How does a small helical protein grip a surface where acidic side chains, which are costly to pull away from water, lie beside bare glycine backbone, a methionine and several aromatic rings? That is the problem posed by this site on an SMI1/KNR4 family protein from Pseudomonadota.

Target sequence: MIIQNSHDPITSDDLKIVERKIGFELPTEYKSFLLVNNGGRPILDGVRHNDEHFDFVGYFYAVLDESKHDDLVRQVTEHVGMIPQEYLPFAASPGGDAFCISLKEHEYGYIYYWDHEEANYDGEPWEYNMTLLAKSLNEFLSNLCVGE

Starting minibinder, 94 residues: SEEIELLREDLIEVLEDLRDIAAAHGSPLADRVQEFIEEVAEAPSEDLIEVTERIIEEGRERGRANPRLYNPFKYANNQREIVVFKLKKVVAAQ

Structure prediction before any mutation:
């Protein structure tokens, strides 16, 4: 996996601060990813579903400060009440959809796509606009390909 | 209120970025986005949610009709949806 334009490296202490701000622990696989790649854009950015091109990864969220559009705490906070509660957004598509890690016990670490155009903004978030892409972050990243 | 006016400024900034992208593509949609900016700037606070939701819906239609601008319009709508969600909370608290 080659990622361009990652931000300055972070430490485990930085991740503890993030966890305190968002109010829950980050998945271990995601923390390991962030310690190696603090945000950025994958060179292979194509996302497939059912053997067809589905979308692109635009950028991964980074541990920065909340004035930055790609800041992890900012993005998580701004999507509270829009993305179903047990999904952690970690990346955006070019069109502003979100890639999320499930925090649900029975599928913990599964990777979903949240389509913001099909979301419920007039009540509790629903799951109709969630698409399962992979059963782990490492699987999701290894499946990224040349985009169409 | 001061909160509503800060959110109006956020909406305008999102639209200004979209206008600039459309202009960089040589698209006449830059002029339409400029009209959106003016509508948001001039809207009374009590109308701001309705005006913005209409602009979001038109932006969705225009983005889907213009492949080179699809993602810019869609992204801008996501940013405006975030601001509208915040506006609704501010209004409900009053």
């Amino acid at each position: 996996m080659i990622i361009q334009n990652s931000h300055d490296p972070i430490t485990s202490d930085d991740l503890k601060i993030v966890e305190r701000k968002i109010g829950f622990e980050l998945p271990t696989e995601y923390k390991s990813f962030l310690l190696v790649n603090n945000g950025g854009r994958p060179i292979l950015d194509g996302v497939r579903h059912n053997d067809e091109h589905f979308d692109f990864v635009g950028y991964f969220y980074a541990v920065l400060d909340e004035s930055k559009h790609d800041d992890l705490v900012r993005q998580v906070t701004e999507h509270v009440g829009m993305i179903p509660q047990e999904y952690l957004p970690f990346a955006a598509s070019p069109g502003g959809d979100a890639f999320c890690i499930s925090l649900k016990e029975h599928e913990y670490g599964y990777i979903y796509y949240w389509d913001h155009e099909e979301a419920n903004y007039d009540g509790e978030p629903w799951e109709y606009n969630m698409t399962l892409l992979a059963k782990s972050l490492n699987e999701f990243l290894s499946n990224l390909c040349v985009g169409e | 209120s001061e909160e509503i006016e800060l959110l109006r400024e956020d909406l305008i900034e999102v639209l200004e970025d979209l206008r600039d992208i459309a202009a960089a593509h040589g698209s006449p949609l830059a002029d339409r986005v400029q009209e959106f900016i003016e509508e948001v700037a001039e809207a009374p606070s009590e109308d701001l949610i309705e005006v913005t939701e209409r602009i979001i819906e038109e932006g969705r239609e225009r983005g889907r009709a213009n492949p080179r601008l699809y993602n810019p319009f869609k992204y801008a709508n996501n940013q405006r949806e975030i601001v509208v969600f915040k506006l609704k909370k501010v209004v409900a608290a009053q």

Every structure here is computed, and every change in binding reflects how a model rates the variant's interface, with nothing measured. Each variant is made from the working design, the best so far, and compared with it.

What happens with R60G, which removes an arginine side chain from the binder's third helix?

Prediction: The mutation is predicted to impair binding severely. R60 rests against target E117 and forms a salt bridge with it, whereas the glycine variant cannot be placed reliably on the target at all. Glycine both removes the charge and tends to loosen helices, and either effect could contribute. The starting sequence remains the working design.

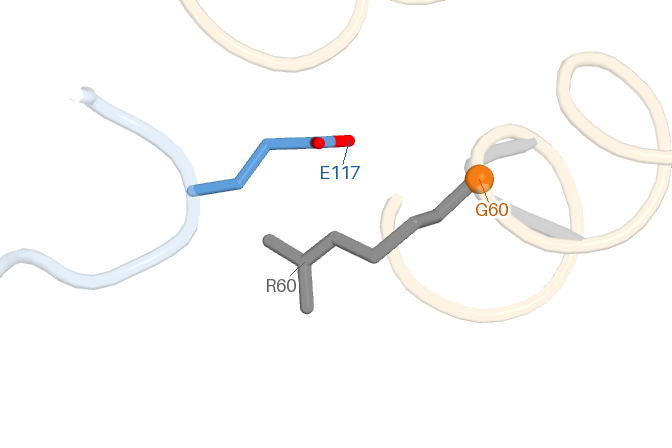
R60G laid onto the earlier design's pose near target E117, with the old side chain gray, the new one orange and target residues blue. In every panel, a dashed line is a polar contact in that particular model; the description keeps to bonds found in a majority of the models.

What about N71H, which replaces an amide with a ring in the fourth helix?

Prediction: This is expected to impair binding. Binder N71 lies against target P94 and G95, while histidine keeps only P94. Salt bridges shift too: binder R64 loses target E117, and binder D10 picks up target R74. The smaller amide may fit this loop better, and it stays.

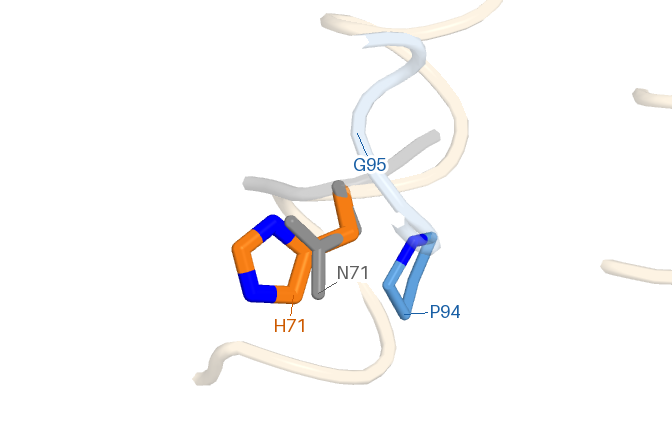
N71H beside target P94 and G95.

How does the fourth helix take a charge reversal, E81R?

Prediction: Binding is predicted to improve greatly. Binder E81 hydrogen-bonds to target H116 and Y121. Arginine gives up those bonds but still leans on Y121, and binder R60 gains a salt bridge to target E118. A positive charge probably suits this acidic neighbourhood well enough to outweigh the lost hydrogen bonds. E81R enters the working design.

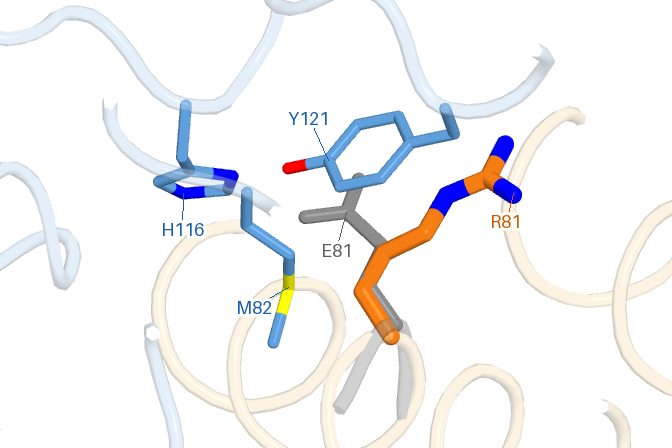
E81R with target M82, H116 and Y121.

Does H25Y, a larger ring in the first helix, make a difference?

Prediction: The tyrosine is predicted to impair binding. Neither residue touches the target consistently, yet binder R60 and R64 lose their salt bridges to target E118 and E117, respectively, while binder N77 gains a hydrogen bond to E117. The effect appears indirect, perhaps a shift in how the binder sits. Histidine is retained.

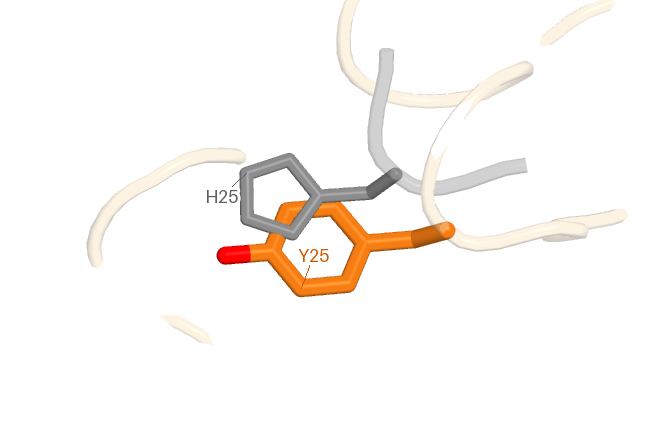
H25Y with the old binder laid onto the new pose and no target residue near enough to draw.

Suppose the third helix trades one basic residue for another, R60K?

Prediction: Modelled binding is essentially unchanged. Lysine keeps the salt bridge to target E117, although the bridge to E118 disappears, as does the one from binder R64 to E117. Set beside the glycine result, this suggests that a long, positive, helix-friendly side chain is enough here. The working design keeps arginine.

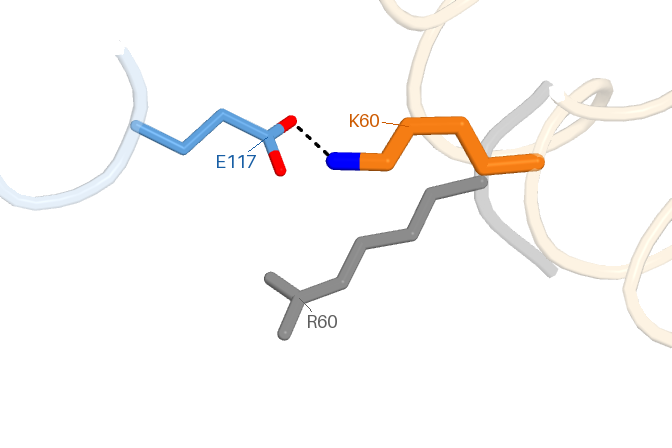
R60K near target E117, with the old binder laid onto the new pose.

What follows from Y75H, an exchange of rings in the fourth helix?

Prediction: The exchange is predicted to impair binding sharply. Binder Y75 covers target G95 and G96 and hydrogen-bonds to target Y59. Histidine keeps the glycine contacts, including a backbone hydrogen bond with G95, but merely touches Y59 and bonds to target H69 instead. Binder R60 and R64 also lose contacts with the acidic loop as new ones form at target R74. Tyrosine's longer reach may help set the whole pose, and it stays.

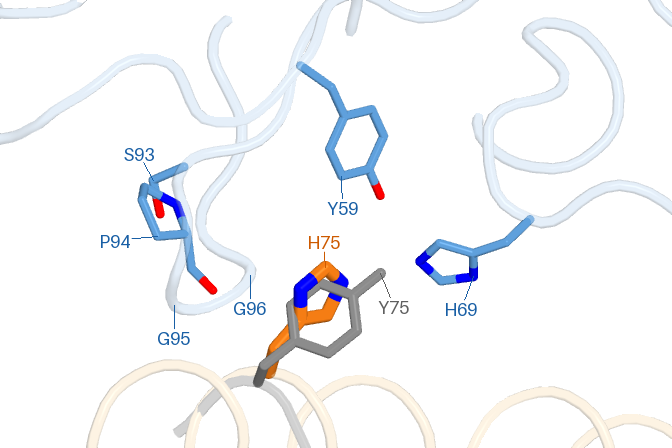
Y75H among target Y59, H69 and S93 through G96.

And if E53K reverses a charge in the third helix?

Prediction: This mutation is predicted to improve binding. The glutamate has no lasting partner on the target, whereas lysine forms a salt bridge with target D122. Binder K88, already paired with D122, adds a hydrogen bond to the backbone of target Y121. The likely gain is an attraction where like charges previously lay near each other. E53K is carried forward.

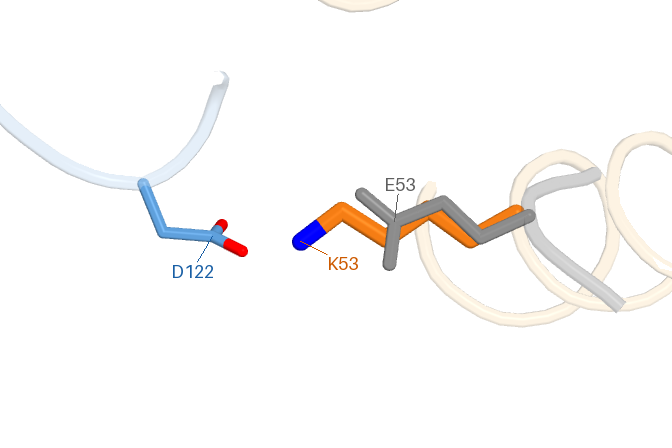
E53K and target D122.

How does N78F fare, putting an aromatic ring in place of an amide in the fourth helix?

Prediction: Computed binding stays about level. Binder N78 sits against target G96 and H116. Phenylalanine leaves G96, keeps H116 and reaches target H79, M82 and W114, but binder I82 loses its contact with M82. The gains and losses may cancel, and the variant is set aside.

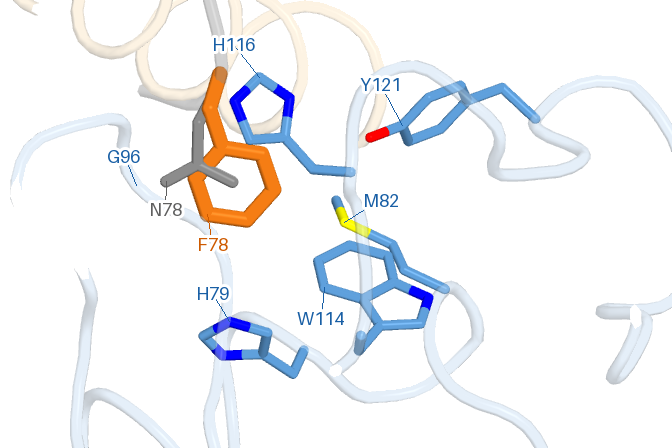
N78F among target H79, M82, G96, W114, H116 and Y121.

One turn along that helix, what comes of shortening a side chain with I82A?

Prediction: Shortening it is predicted to impair binding greatly. Isoleucine presses against target E78 and M82, while alanine only grazes M82. The salt bridge from binder K86 to target E78 also goes, along with the contact between binder F85 and target Y121. A new hydrogen bond from binder N78 to the target's G96 backbone apparently cannot replace the hydrophobic bulk. Isoleucine remains.

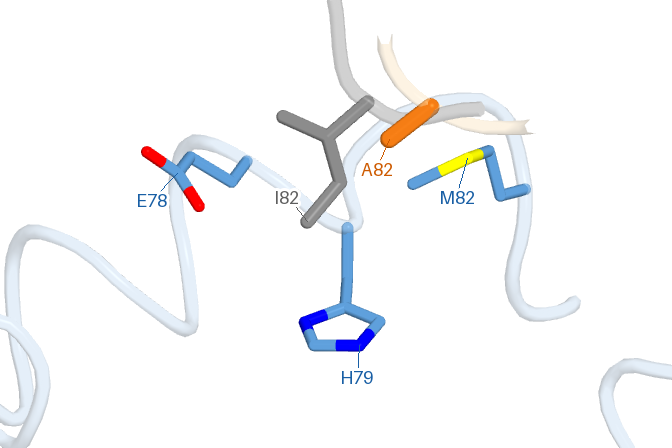
I82A facing target E78, H79 and M82.

What does F85V do, further along the same face?

Prediction: Valine is expected to impair binding. The binder's phenylalanine spans target G81, M82 and Y121, and valine reaches only M82. Both are hydrophobic, so the difference probably lies in the ring's breadth, though valine is also less comfortable in a helix. The working design keeps F85.

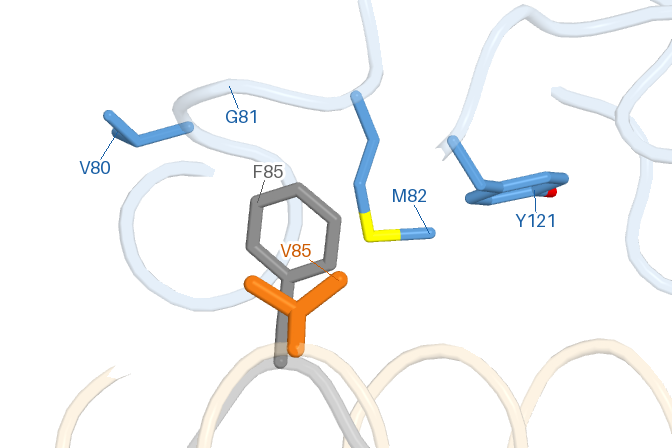
F85V with target V80, G81, M82 and Y121.

Does it matter if Q79T swaps one neutral polar residue for another in the fourth helix?

Prediction: The swap is predicted to impair binding heavily. Glutamine just brushes target H69, threonine has no regular target contact, and binder K88 loses its hydrogen bond to the target's Y121 backbone. These small changes do not explain so large an effect, although threonine's branching next to the backbone might strain the helix. Glutamine stays.

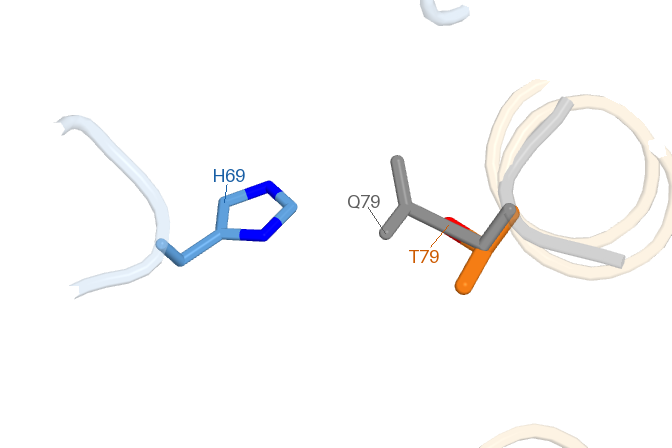
Q79T near target H69.

What if the arginine introduced in the fourth helix becomes lysine, R81K?

Prediction: Lysine is predicted to impair binding markedly. Like arginine, it touches target Y121, and it even adds a hydrogen bond to the backbone of target H116, but binder F85 loses contact with Y121. Charge alone therefore seems insufficient at this position, where arginine's flat guanidinium group may fit better against the tyrosine. R81 is retained.

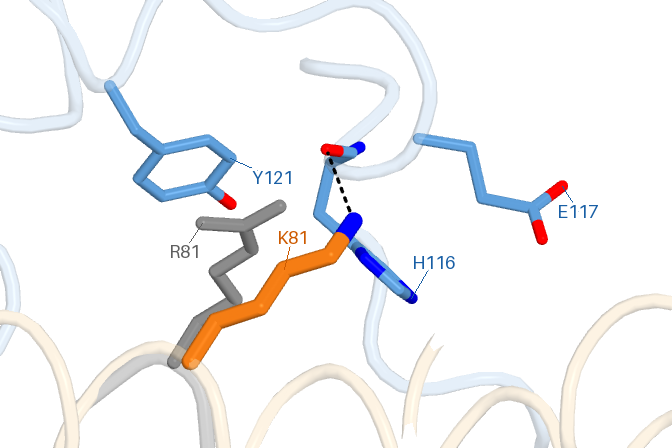
R81K beside target H116, E117 and Y121.

How about R80L, which makes the neighbouring binder position hydrophobic?

Prediction: Binding is predicted to improve. Neither arginine nor leucine holds a contact with the target. Elsewhere, binder N78 gains a hydrogen bond to target H79, and binder F85 parts from target Y121, so that contact seems dispensable. Leucine might steady the binder's own fold, but the contacts leave the cause open. R80L joins the working design.

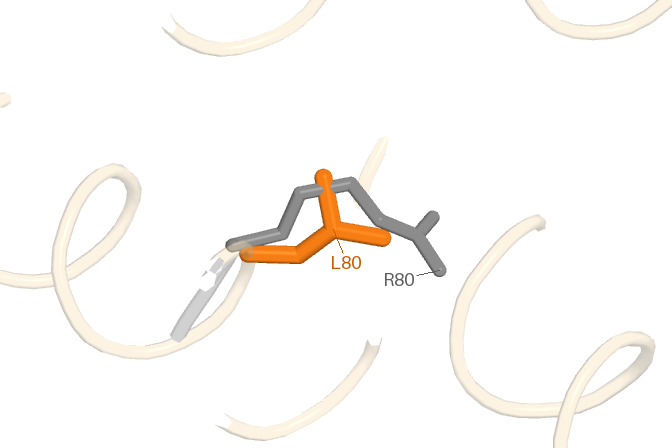
R80L, with no target residue close enough to be shown.

What is the effect of Y70F, which removes a hydroxyl early in the fourth helix?

Prediction: No appreciable change in binding is expected. Tyrosine only skims target E117, and phenylalanine has no persistent target contact, while binder Q79 settles against target H69. The hydroxyl appears to contribute little, and the working design stays as it is.

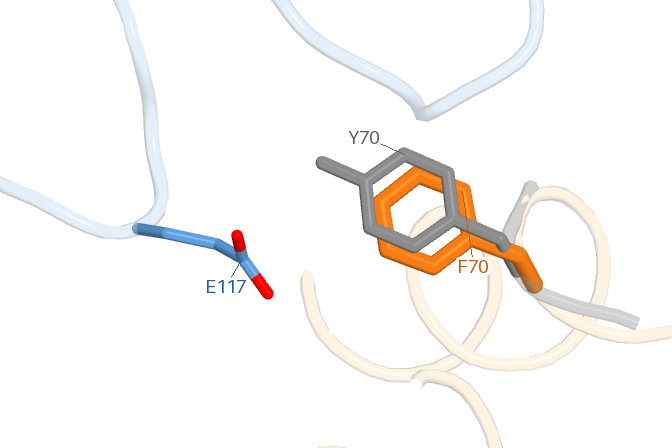
Y70F near target E117.

Back at binder position 78, what does the flexible side chain of N78M bring?

Prediction: Predicted binding is much the same. Methionine gives up asparagine's hydrogen bond to target H79, keeps target G96 and H116, and adds target M82 and W114. Binder F85 also regains target Y121. As with phenylalanine, broader nonpolar contact brings no clear benefit, so asparagine remains.

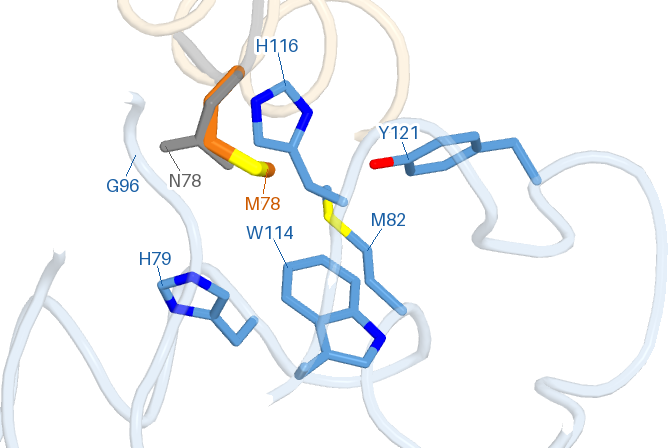
N78M among target H79, M82, G96, W114, H116 and Y121.

And K88I, which replaces a charge with a branched hydrocarbon late in the fourth helix?

Prediction: Binding is modelled as holding roughly steady. Isoleucine loses lysine's salt bridge to target D122 and its hydrogen bond to the target's Y121 backbone, and binder K53 lets go of D122 as well. Binder F85 regains Y121, which may compensate, or these polar links may be worth little in this setting. The mutation is not adopted.

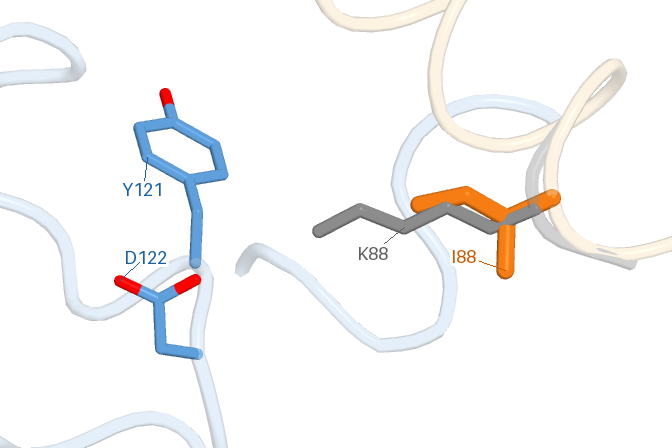
K88I with target Y121 and D122.

The best design overall carries E53K, R80L and E81R, which together are predicted to improve binding greatly over the start, with a confidently modelled interface.

Final sequence: SEEIELLREDLIEVLEDLRDIAAAHGSPLADRVQEFIEEVAEAPSEDLIEVTKRIIEEGRERGRANPRLYNPFKYANNQLRIVVFKLKKVVAAQ

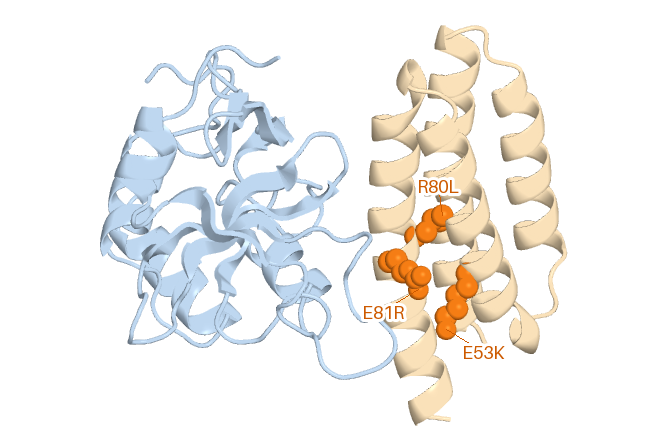
The final complex, with the target pale blue, the binder pale orange and the side chains that differ from the start as orange spheres.

What, then, does this target want from a binder? The predictions favor a helix that presents substantial side chains to the target's glycines and methionine: tyrosine at binder position 75 for target Y59, G95 and G96, isoleucine at 82 for target E78 and M82, and phenylalanine at 85 for target G81 and M82. They also favor positive charge toward the target's acidic loop from E117 to D122, with lysine at binder position 53, arginine or lysine at 60, and specifically arginine at 81, against target Y121.

On the binder, leucine is preferred at 80, while positions 70, 78 and 88 tolerate the replacements tried. The predictions argue against glycine at 60, glutamate or lysine at 81, and the smaller side chains tried at 75, 82 and 85. They also favor keeping binder N71 against target P94 and G95, and keeping binder H25 and Q79, which appear to matter despite having little or no contact with the target.